# Shaping a nanobody against ribosomal protein bL21

An aspartate stood out in this site, a negative charge at the end of a greasy loop beside a mostly hydrophobic set of strands. The target was large ribosomal subunit protein bL21 from Pectobacterium carotovorum subsp. carotovorum, and the binder was a nanobody. All structures and effects here were computed from a model's assessment of the interface, and none was measured.

Target sequence: MYAVFQSGGKQHRVSEGQTVRLEKLDIATGEAVEFDQVLMVANGEEIKIGVPFVDGGKIKAEVVAHGRGEKVKIVKFRRRKHYRKQAGHRQWFTDVKITGISA

Starting nanobody: EVQLVESGGGLVQPGGSLRLSCAASGRIDERDPMGWFRQAPGKGRELVASIWSSIGITYYPDSVEGRFTISRDNAKRMVYLQMNSLRAEDTAVYYCAAFERISPGTIKSYWGQGTQVTVSS

Modelled complex:
Amino acid sequence: MYAVFQSGGKQHRVSEGQTVRLEKLDIATGEAVEFDQVLMVANGEEIKIGVPFVDGGKIKAEVVAHGRGEKVKIVKFRRRKHYRKQAGHRQWFTDVKITGISA
Amino acid sequence: EVQLVESGGGLVQPGGSLRLSCAASGRIDERDPMGWFRQAPGKGRELVASIWSSIGITYYPDSVEGRFTISRDNAKRMVYLQMNSLRAEDTAVYYCAAFERISPGTIKSYWGQGTQVTVSS
């Protein structure tokens, strides 16, 4: 059984027990969170598609960590430049453990 | 009543491209989602692309992301699947589907008859 839901403008395919990295959530570590923007739920060959979200669709999760991603190098060629290069920007993330999928 | 007819399938070599088309007849709300599914022999049906035009979202599973692109032309009542960099494991019957909310909690699905895609040397 898996679901696809939207968080932070991105879509995530998840199953119960999975940890997924999301765009930052303002929710403390250890706290429960629910997601209701569920685009689909699949259970074997049974597929429920949202129009646009699955009616009664819910993803239950627990916040397990917050952090910042690794820097992304964005400057590759700078032999004639005289200013410091921008090494990259870190984006905050929130890891959640999926504890339940219902629809 | 909605009727869906797929076309554009065929035999193609690995690394090749195909464009599938899905012609819709009847009354389709342009906001209702549509998608492409595939089924290989002896396997279950799997989603390969979906489009929720009402919220501006497309979705692809990892197996096809970056290679397949769904698009929708509401004026022509067409949905397309552009398939690039095809692999043998993409061999399947491809189905177009549309989904309509009839009432809260009740979705009616419409399916085409399918079009065969075969990727072989």

Numbering runs sequentially along each chain, without an antibody scheme, and swaps always refer to the binder.

At the start, the binder's Arg101 in CDR3 formed a salt bridge with that aspartate, target Asp55. It also lay against target Val51 and hydrogen-bonded to the backbone of Val51 and Phe53. In CDR2, Trp52 rested on target Leu39 and Pro52 and bonded to the backbone of Gly50 and Pro52. Framework residues Phe37 and Leu47 met target Ile47 and Met40, respectively.

## Candidate 1: I55Y + F99V

I55Y + F99V made predicted affinity much lower. Ile55 in CDR2 had touched target Pro52 and Phe53, while Phe99 in CDR3 covered target Ile49. The model could not place the variant reliably, so neither the added bulk at 55 nor the lost ring at 99 could be singled out.

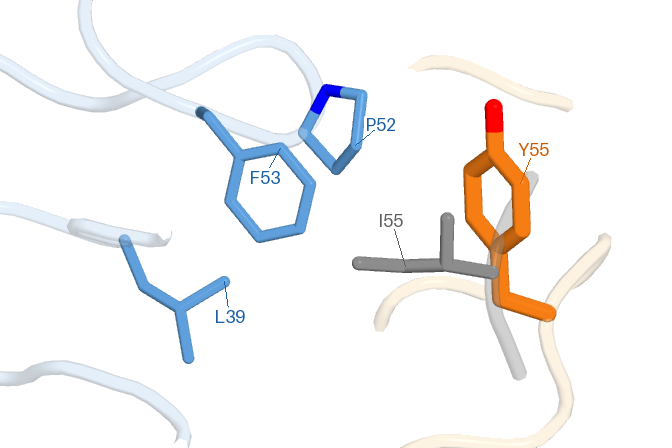
I55Y near target Leu39, Pro52 and Phe53, with the old side chain gray, the new one orange and target residues blue. The close-ups each come from a single predicted structure, whose polar contacts are dashed; a bond that most other predictions lack is treated as absent in the text.

## Candidate 2: R101L

With R101L, predicted affinity was far lower, and no dependable pose emerged. Leucine is hydrophobic enough for target Val51, but its side chain can neither pair with Asp55 nor donate hydrogen bonds to the loop backbone. Those losses probably explained the drop.

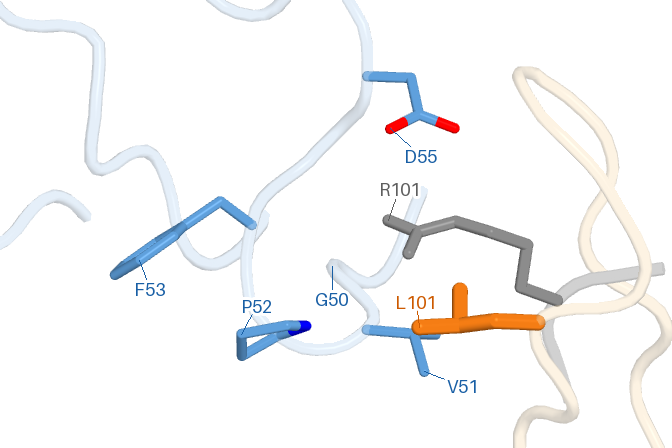
R101L laid onto the earlier pose, near target Val51, Phe53 and Asp55.

## Candidate 3: R101H

R101H also gave lower predicted affinity, with the pose again uncertain. Histidine can donate a hydrogen bond, but it is shorter than arginine and mostly neutral, so it presumably could not span the target backbone and Asp55.

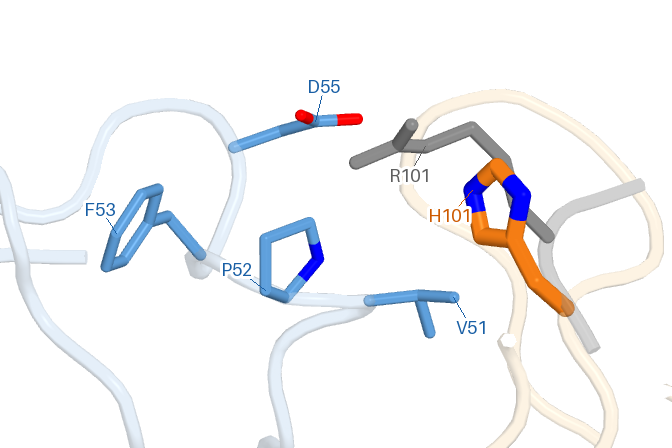
R101H beside target Val51, Pro52, Phe53 and Asp55.

## Candidate 4: W52Y + Y59W + R101H

Predicted affinity was much lower for W52Y + Y59W + R101H. These swaps replaced the tryptophan bonded to the target loop, enlarged the CDR2 ring on target Val4 and repeated the histidine. The fall exceeded that of R101H alone, suggesting a further cost in CDR2, though no trustworthy pose showed where.

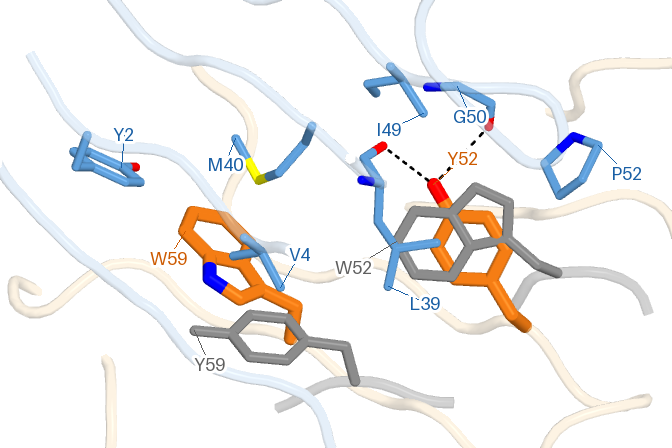
W52Y and Y59W with target Val4, Leu39, Gly50 and Pro52.

## Candidate 5: P33S

P33S yielded higher predicted affinity and became the best design so far. Pro33 in CDR1 had leaned on target Val51, whereas serine hydrogen-bonded to the backbone of Gly50. Binder Phe37 also reached target Ile49, and binder Ile107 reached Gly50. A small donor seemed to suit this exposed backbone, to which proline could offer no hydrogen.

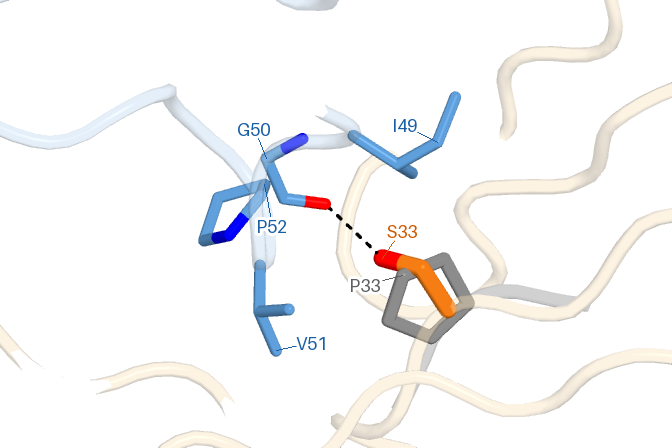
P33S beside target Ile49, Gly50, Val51 and Pro52.

## Candidate 6: R31H + S33H + F99Y

For R31H + S33H + F99Y, predicted affinity came out lower. Position 31 gave up a marginal touch on target Val51, and Tyr99 stayed on Ile49. His33 traded the Gly50 bond for contact with Ile49, while binder Phe37 and Trp52 lost that residue and Phe37 also left target Ile47. Crowding by histidine was plausible but not isolated.

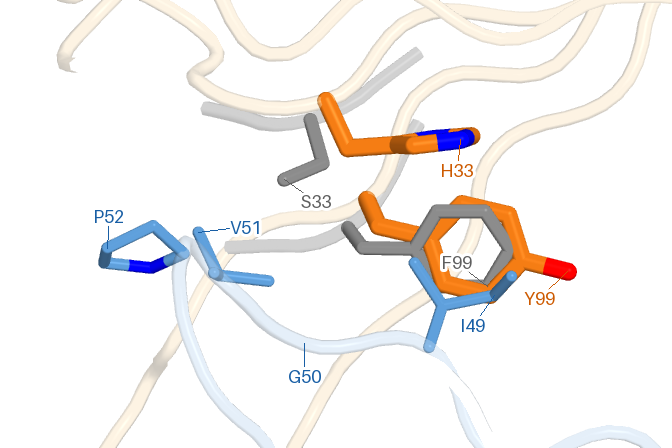
S33H and F99Y around target Ile49, Gly50 and Val51.

## Candidate 7: D32I + F99W

D32I + F99W took predicted affinity higher, and both swaps were carried forward. Trp99 kept target Ile49 and bonded to the Gly50 backbone, while Ile32 in CDR1 found no lasting partner. In the framework, Arg45 reached target Tyr2 and Ile47, and Glu46 paired with target Arg13. Against that, Ser33 lost its Gly50 bond, and Ile55 and Arg101 let go of target Phe53. Tryptophan looked the likelier contributor, although it was not tested alone.

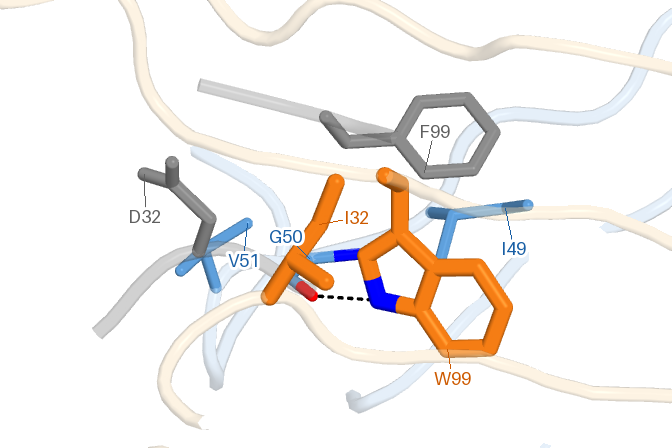
F99W and D32I with target Ile49, Gly50 and Val51.

## Candidate 8: S54P + Y59R + E100Q

S54P + Y59R + E100Q left predicted affinity far lower, without a credible pose. Binder Ser54 and Glu100 had only grazed the target loop, whereas Tyr59 had lain on target Val4 and Gln11. Arginine there would bring positive charge near target Arg13, and proline might distort CDR2, but both explanations remained conjecture.

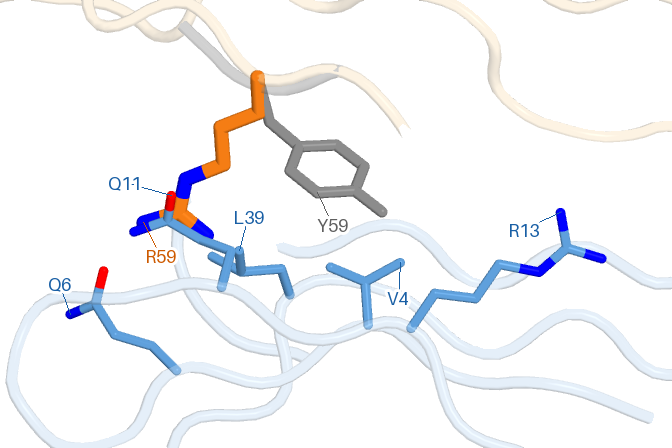
Y59R laid onto the earlier pose, near target Val4, Gln11 and Arg13.

## Candidate 9: I32D + I57F + Y59F

Predicted affinity was higher with I32D + I57F + Y59F, which became the best design so far. The restored Asp32 just brushed target Val51. In CDR2, Phe57 extended from target Gln11 to Val4 and Leu39, and Phe59 covered Tyr2, Val4, Arg13 and Met40.

The pose shifted. Ser33 regained its Gly50 bond, Trp52 reached target Met40 and Ile55 settled on Leu39, while Arg45 lost its contacts and Phe37 left Ile49. Broader coverage of the strands by the two rings probably outweighed those losses.

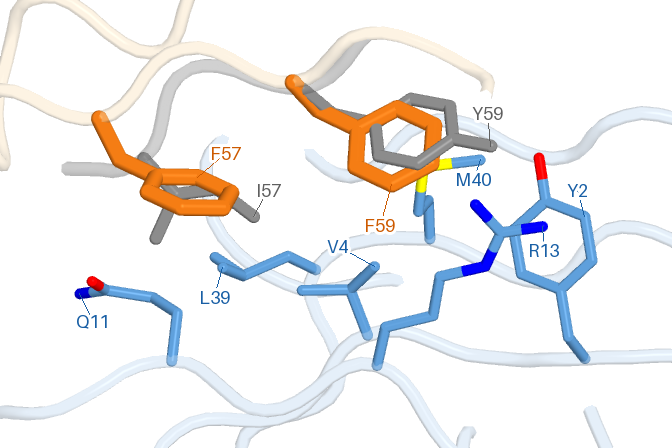
Y59F and I57F near target Tyr2, Val4, Gln11 and Leu39, with the old binder laid onto the new pose.

## Candidate 10: D32E

D32E left predicted affinity essentially unchanged, and Asp32 stayed. Both acids merely skimmed target Val51, so the extra length apparently found nothing to engage.

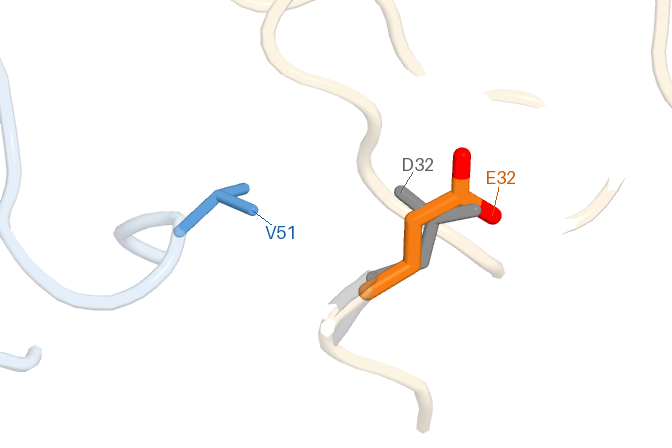
D32E near target Val51.

## Candidate 11: E100D

E100D likewise made little difference to predicted affinity and was not kept. This CDR3 position remained at the fringe of target Val51, with its charge preserved.

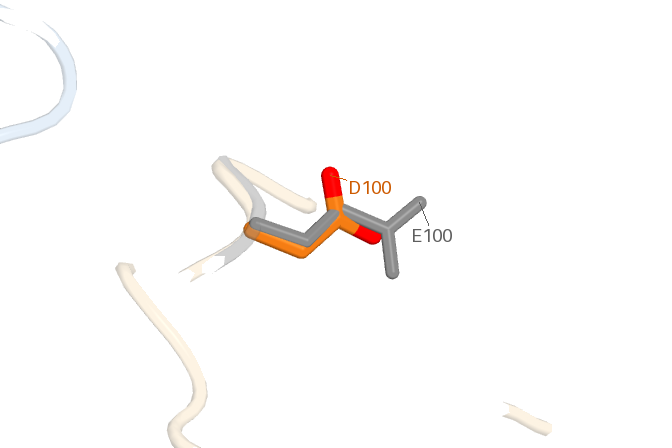
E100D, with no target residue close enough to be drawn.

## Candidate 12: I55Y + F57T + R101V

With I55Y + F57T + R101V, predicted affinity was much lower and the placement unreliable. The swaps enlarged the side chain on target Leu39, removed the ring over Val4 and Gln11, and took away the partner of Asp55. Given the earlier results, losing arginine might alone have sufficed.

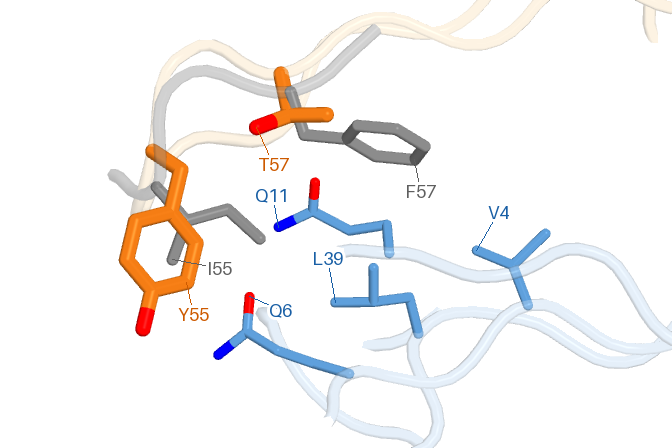
I55Y and F57T laid onto the earlier pose, near target Val4, Gln11 and Leu39.

## Candidate 13: I55P + T106E + I107E

I55P + T106E + I107E drove predicted affinity far lower. Pro55 kept target Leu39 and added Gln6, and binder Leu47 gained target Ile47. In CDR3, however, Glu106 lost the backbone bond that threonine had made to target Asp55, and Glu107 gave up isoleucine's close fit on Gly50 and Val51. Acids likely suited neither the hydrophobic loop nor its aspartate.

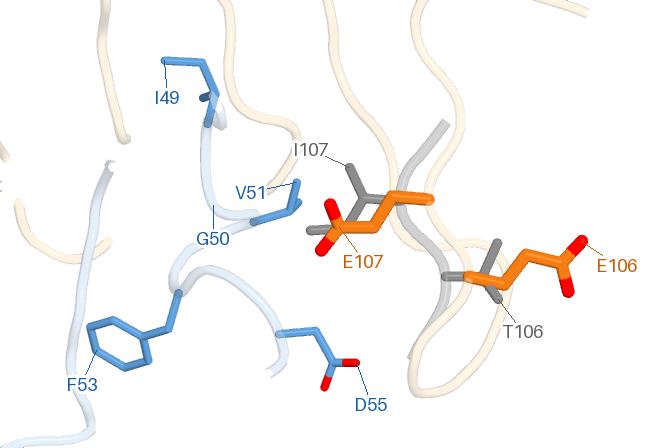
I107E and T106E near target Gly50, Val51 and Asp55.

## Candidate 14: S33T + F57L + F59L

Much lower predicted affinity followed S33T + F57L + F59L. Thr33 retained the Gly50 bond and added target Ile49. Leu57 lost target Val4, while Leu59 kept only Val4. Binder Trp52 also came off Met40 and Ile49, and Ile55 off Leu39. The leucines seemed too small to cover the strands, though threonine may have shared the blame.

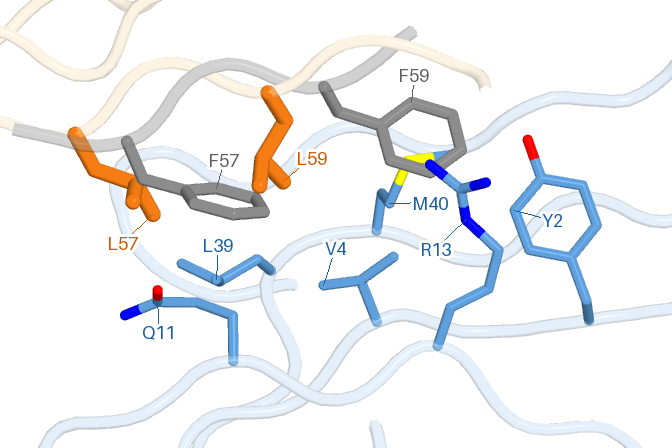
F59L and F57L over target Tyr2, Val4, Gln11, Arg13, Leu39 and Met40.

## Candidate 15: I107F

I107F alone made predicted affinity far lower. Isoleucine had nestled against target Gly50 and Val51, but phenylalanine held no stable contact, and a new backbone bond from binder Gly105 to target Asp55 did not compensate. The spot evidently required the right shape as well as hydrophobicity.

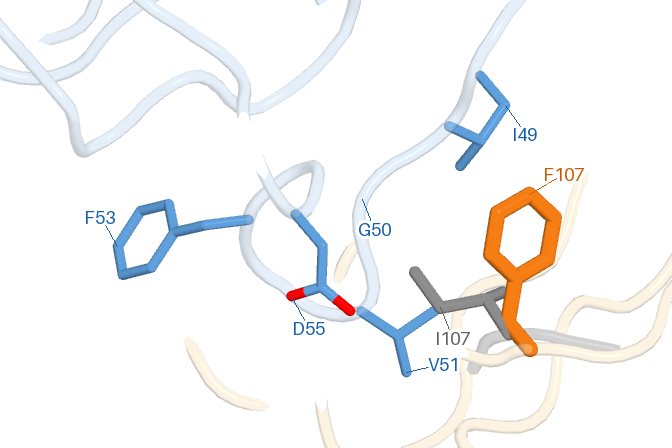
I107F beside target Ile49, Gly50 and Val51.

## Candidate 16: F59Y + W99F + I107V

Predicted affinity was lower for F59Y + W99F + I107V. Tyr59 kept the ring's contacts and added hydrogen bonds to target Tyr2 and Arg13. Phe99 still met Ile49, while Val107 held Val51 but lost Gly50. The smaller CDR3 side chains may have cost more than the new bonds returned.

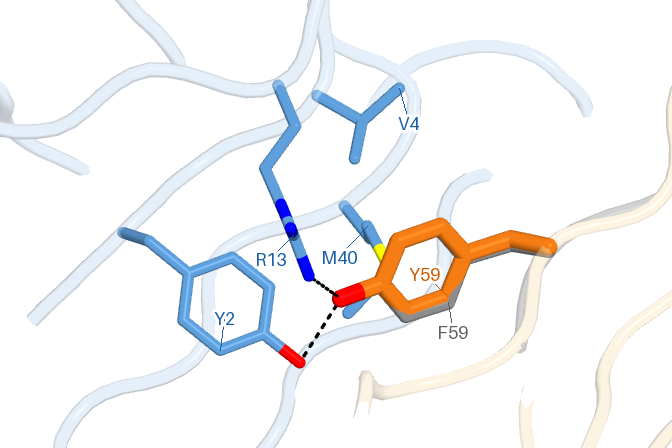
F59Y among target Tyr2, Val4, Arg13 and Met40.

## Candidate 17: R101Y

R101Y resulted in lower predicted affinity. Tyrosine still lay on target Val51, but the salt bridge and loop backbone bonds disappeared. Binder Ile107 lost Gly50, although Gly105 bonded to target Asp55. Covering Val51 appeared to be only part of arginine's job.

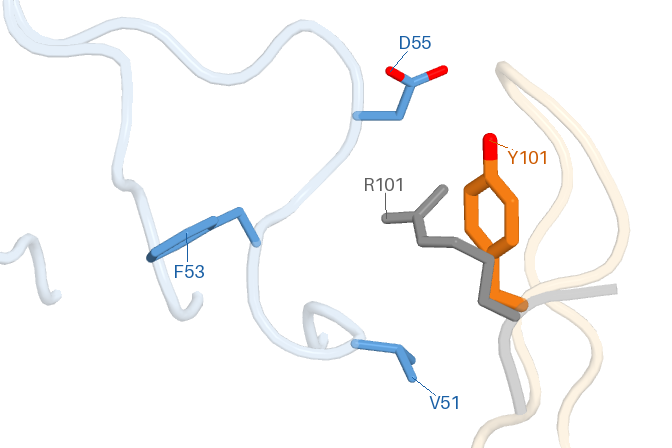
R101Y near target Val51, Phe53 and Asp55.

## Candidate 18: I55V

With I55V, predicted affinity stayed about level, and isoleucine was retained. Valine touched target Pro52 in place of Leu39, apparently an even exchange of hydrophobic partners.

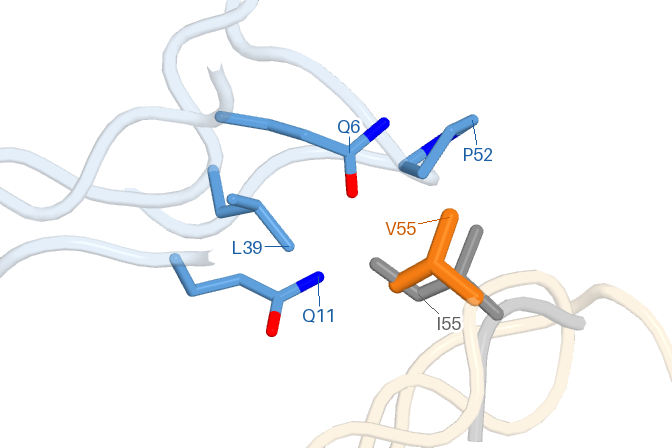
I55V near target Gln6, Gln11, Leu39 and Pro52.

## Candidate 19: R31F + I55V + I107H

R31F + I55V + I107H gave much lower predicted affinity. Phe31 had no persistent contact, and Val55 touched target Leu39 and Pro52. His107 left Gly50 and Val51 and only skimmed Ile49. Binder Gly105 bonded to target Asp55, but Arg101 lost its bonds to the loop backbone. Since I55V alone had been neutral, a ring at 107 was again the main suspect.

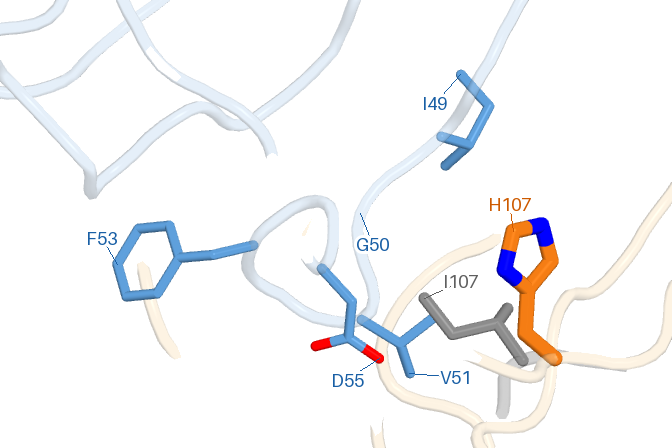
I107H near target Ile49, Gly50, Val51 and Asp55.

## The resulting design

Candidate 9 was the best overall, differing from the start by P33S + I57F + Y59F + F99W. Its predicted affinity was much higher than the starting nanobody's, and its interface was confidently modelled, including a salt bridge from framework Asp62 to target Arg13.

Final nanobody: EVQLVESGGGLVQPGGSLRLSCAASGRIDERDSMGWFRQAPGKGRELVASIWSSIGFTFYPDSVEGRFTISRDNAKRMVYLQMNSLRAEDTAVYYCAAWERISPGTIKSYWGQGTQVTVSS

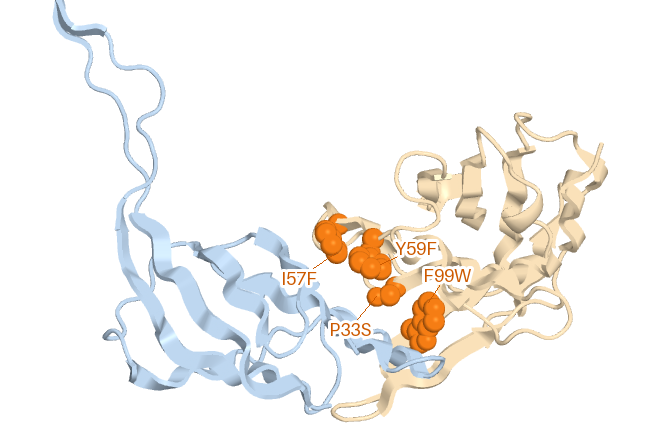
The final complex, with the target pale blue, the binder pale orange and side chains that differ from the start as orange spheres.

## What this target wants

Along the target loop from Gly50 to Asp55, the predictions favored arginine at binder position 101 for charge and backbone bonding, a small donor such as serine at 33, and isoleucine at 107 against Gly50 and Val51. Trp52 linked that loop to the strands, though it was never swapped alone.

On the strands, they favored broad aromatic side chains: phenylalanines at binder positions 57 and 59 over target Tyr2, Val4, Leu39 and Met40, and tryptophan at 99 on Ile49. These preferences rested on combined swaps. Binder positions 32, 55 and 100 tolerated conservative changes.

The predictions argued against replacing Arg101 or putting a ring at 107 and, less directly, against acids at 106 and 107 or smaller side chains at 57 and 59.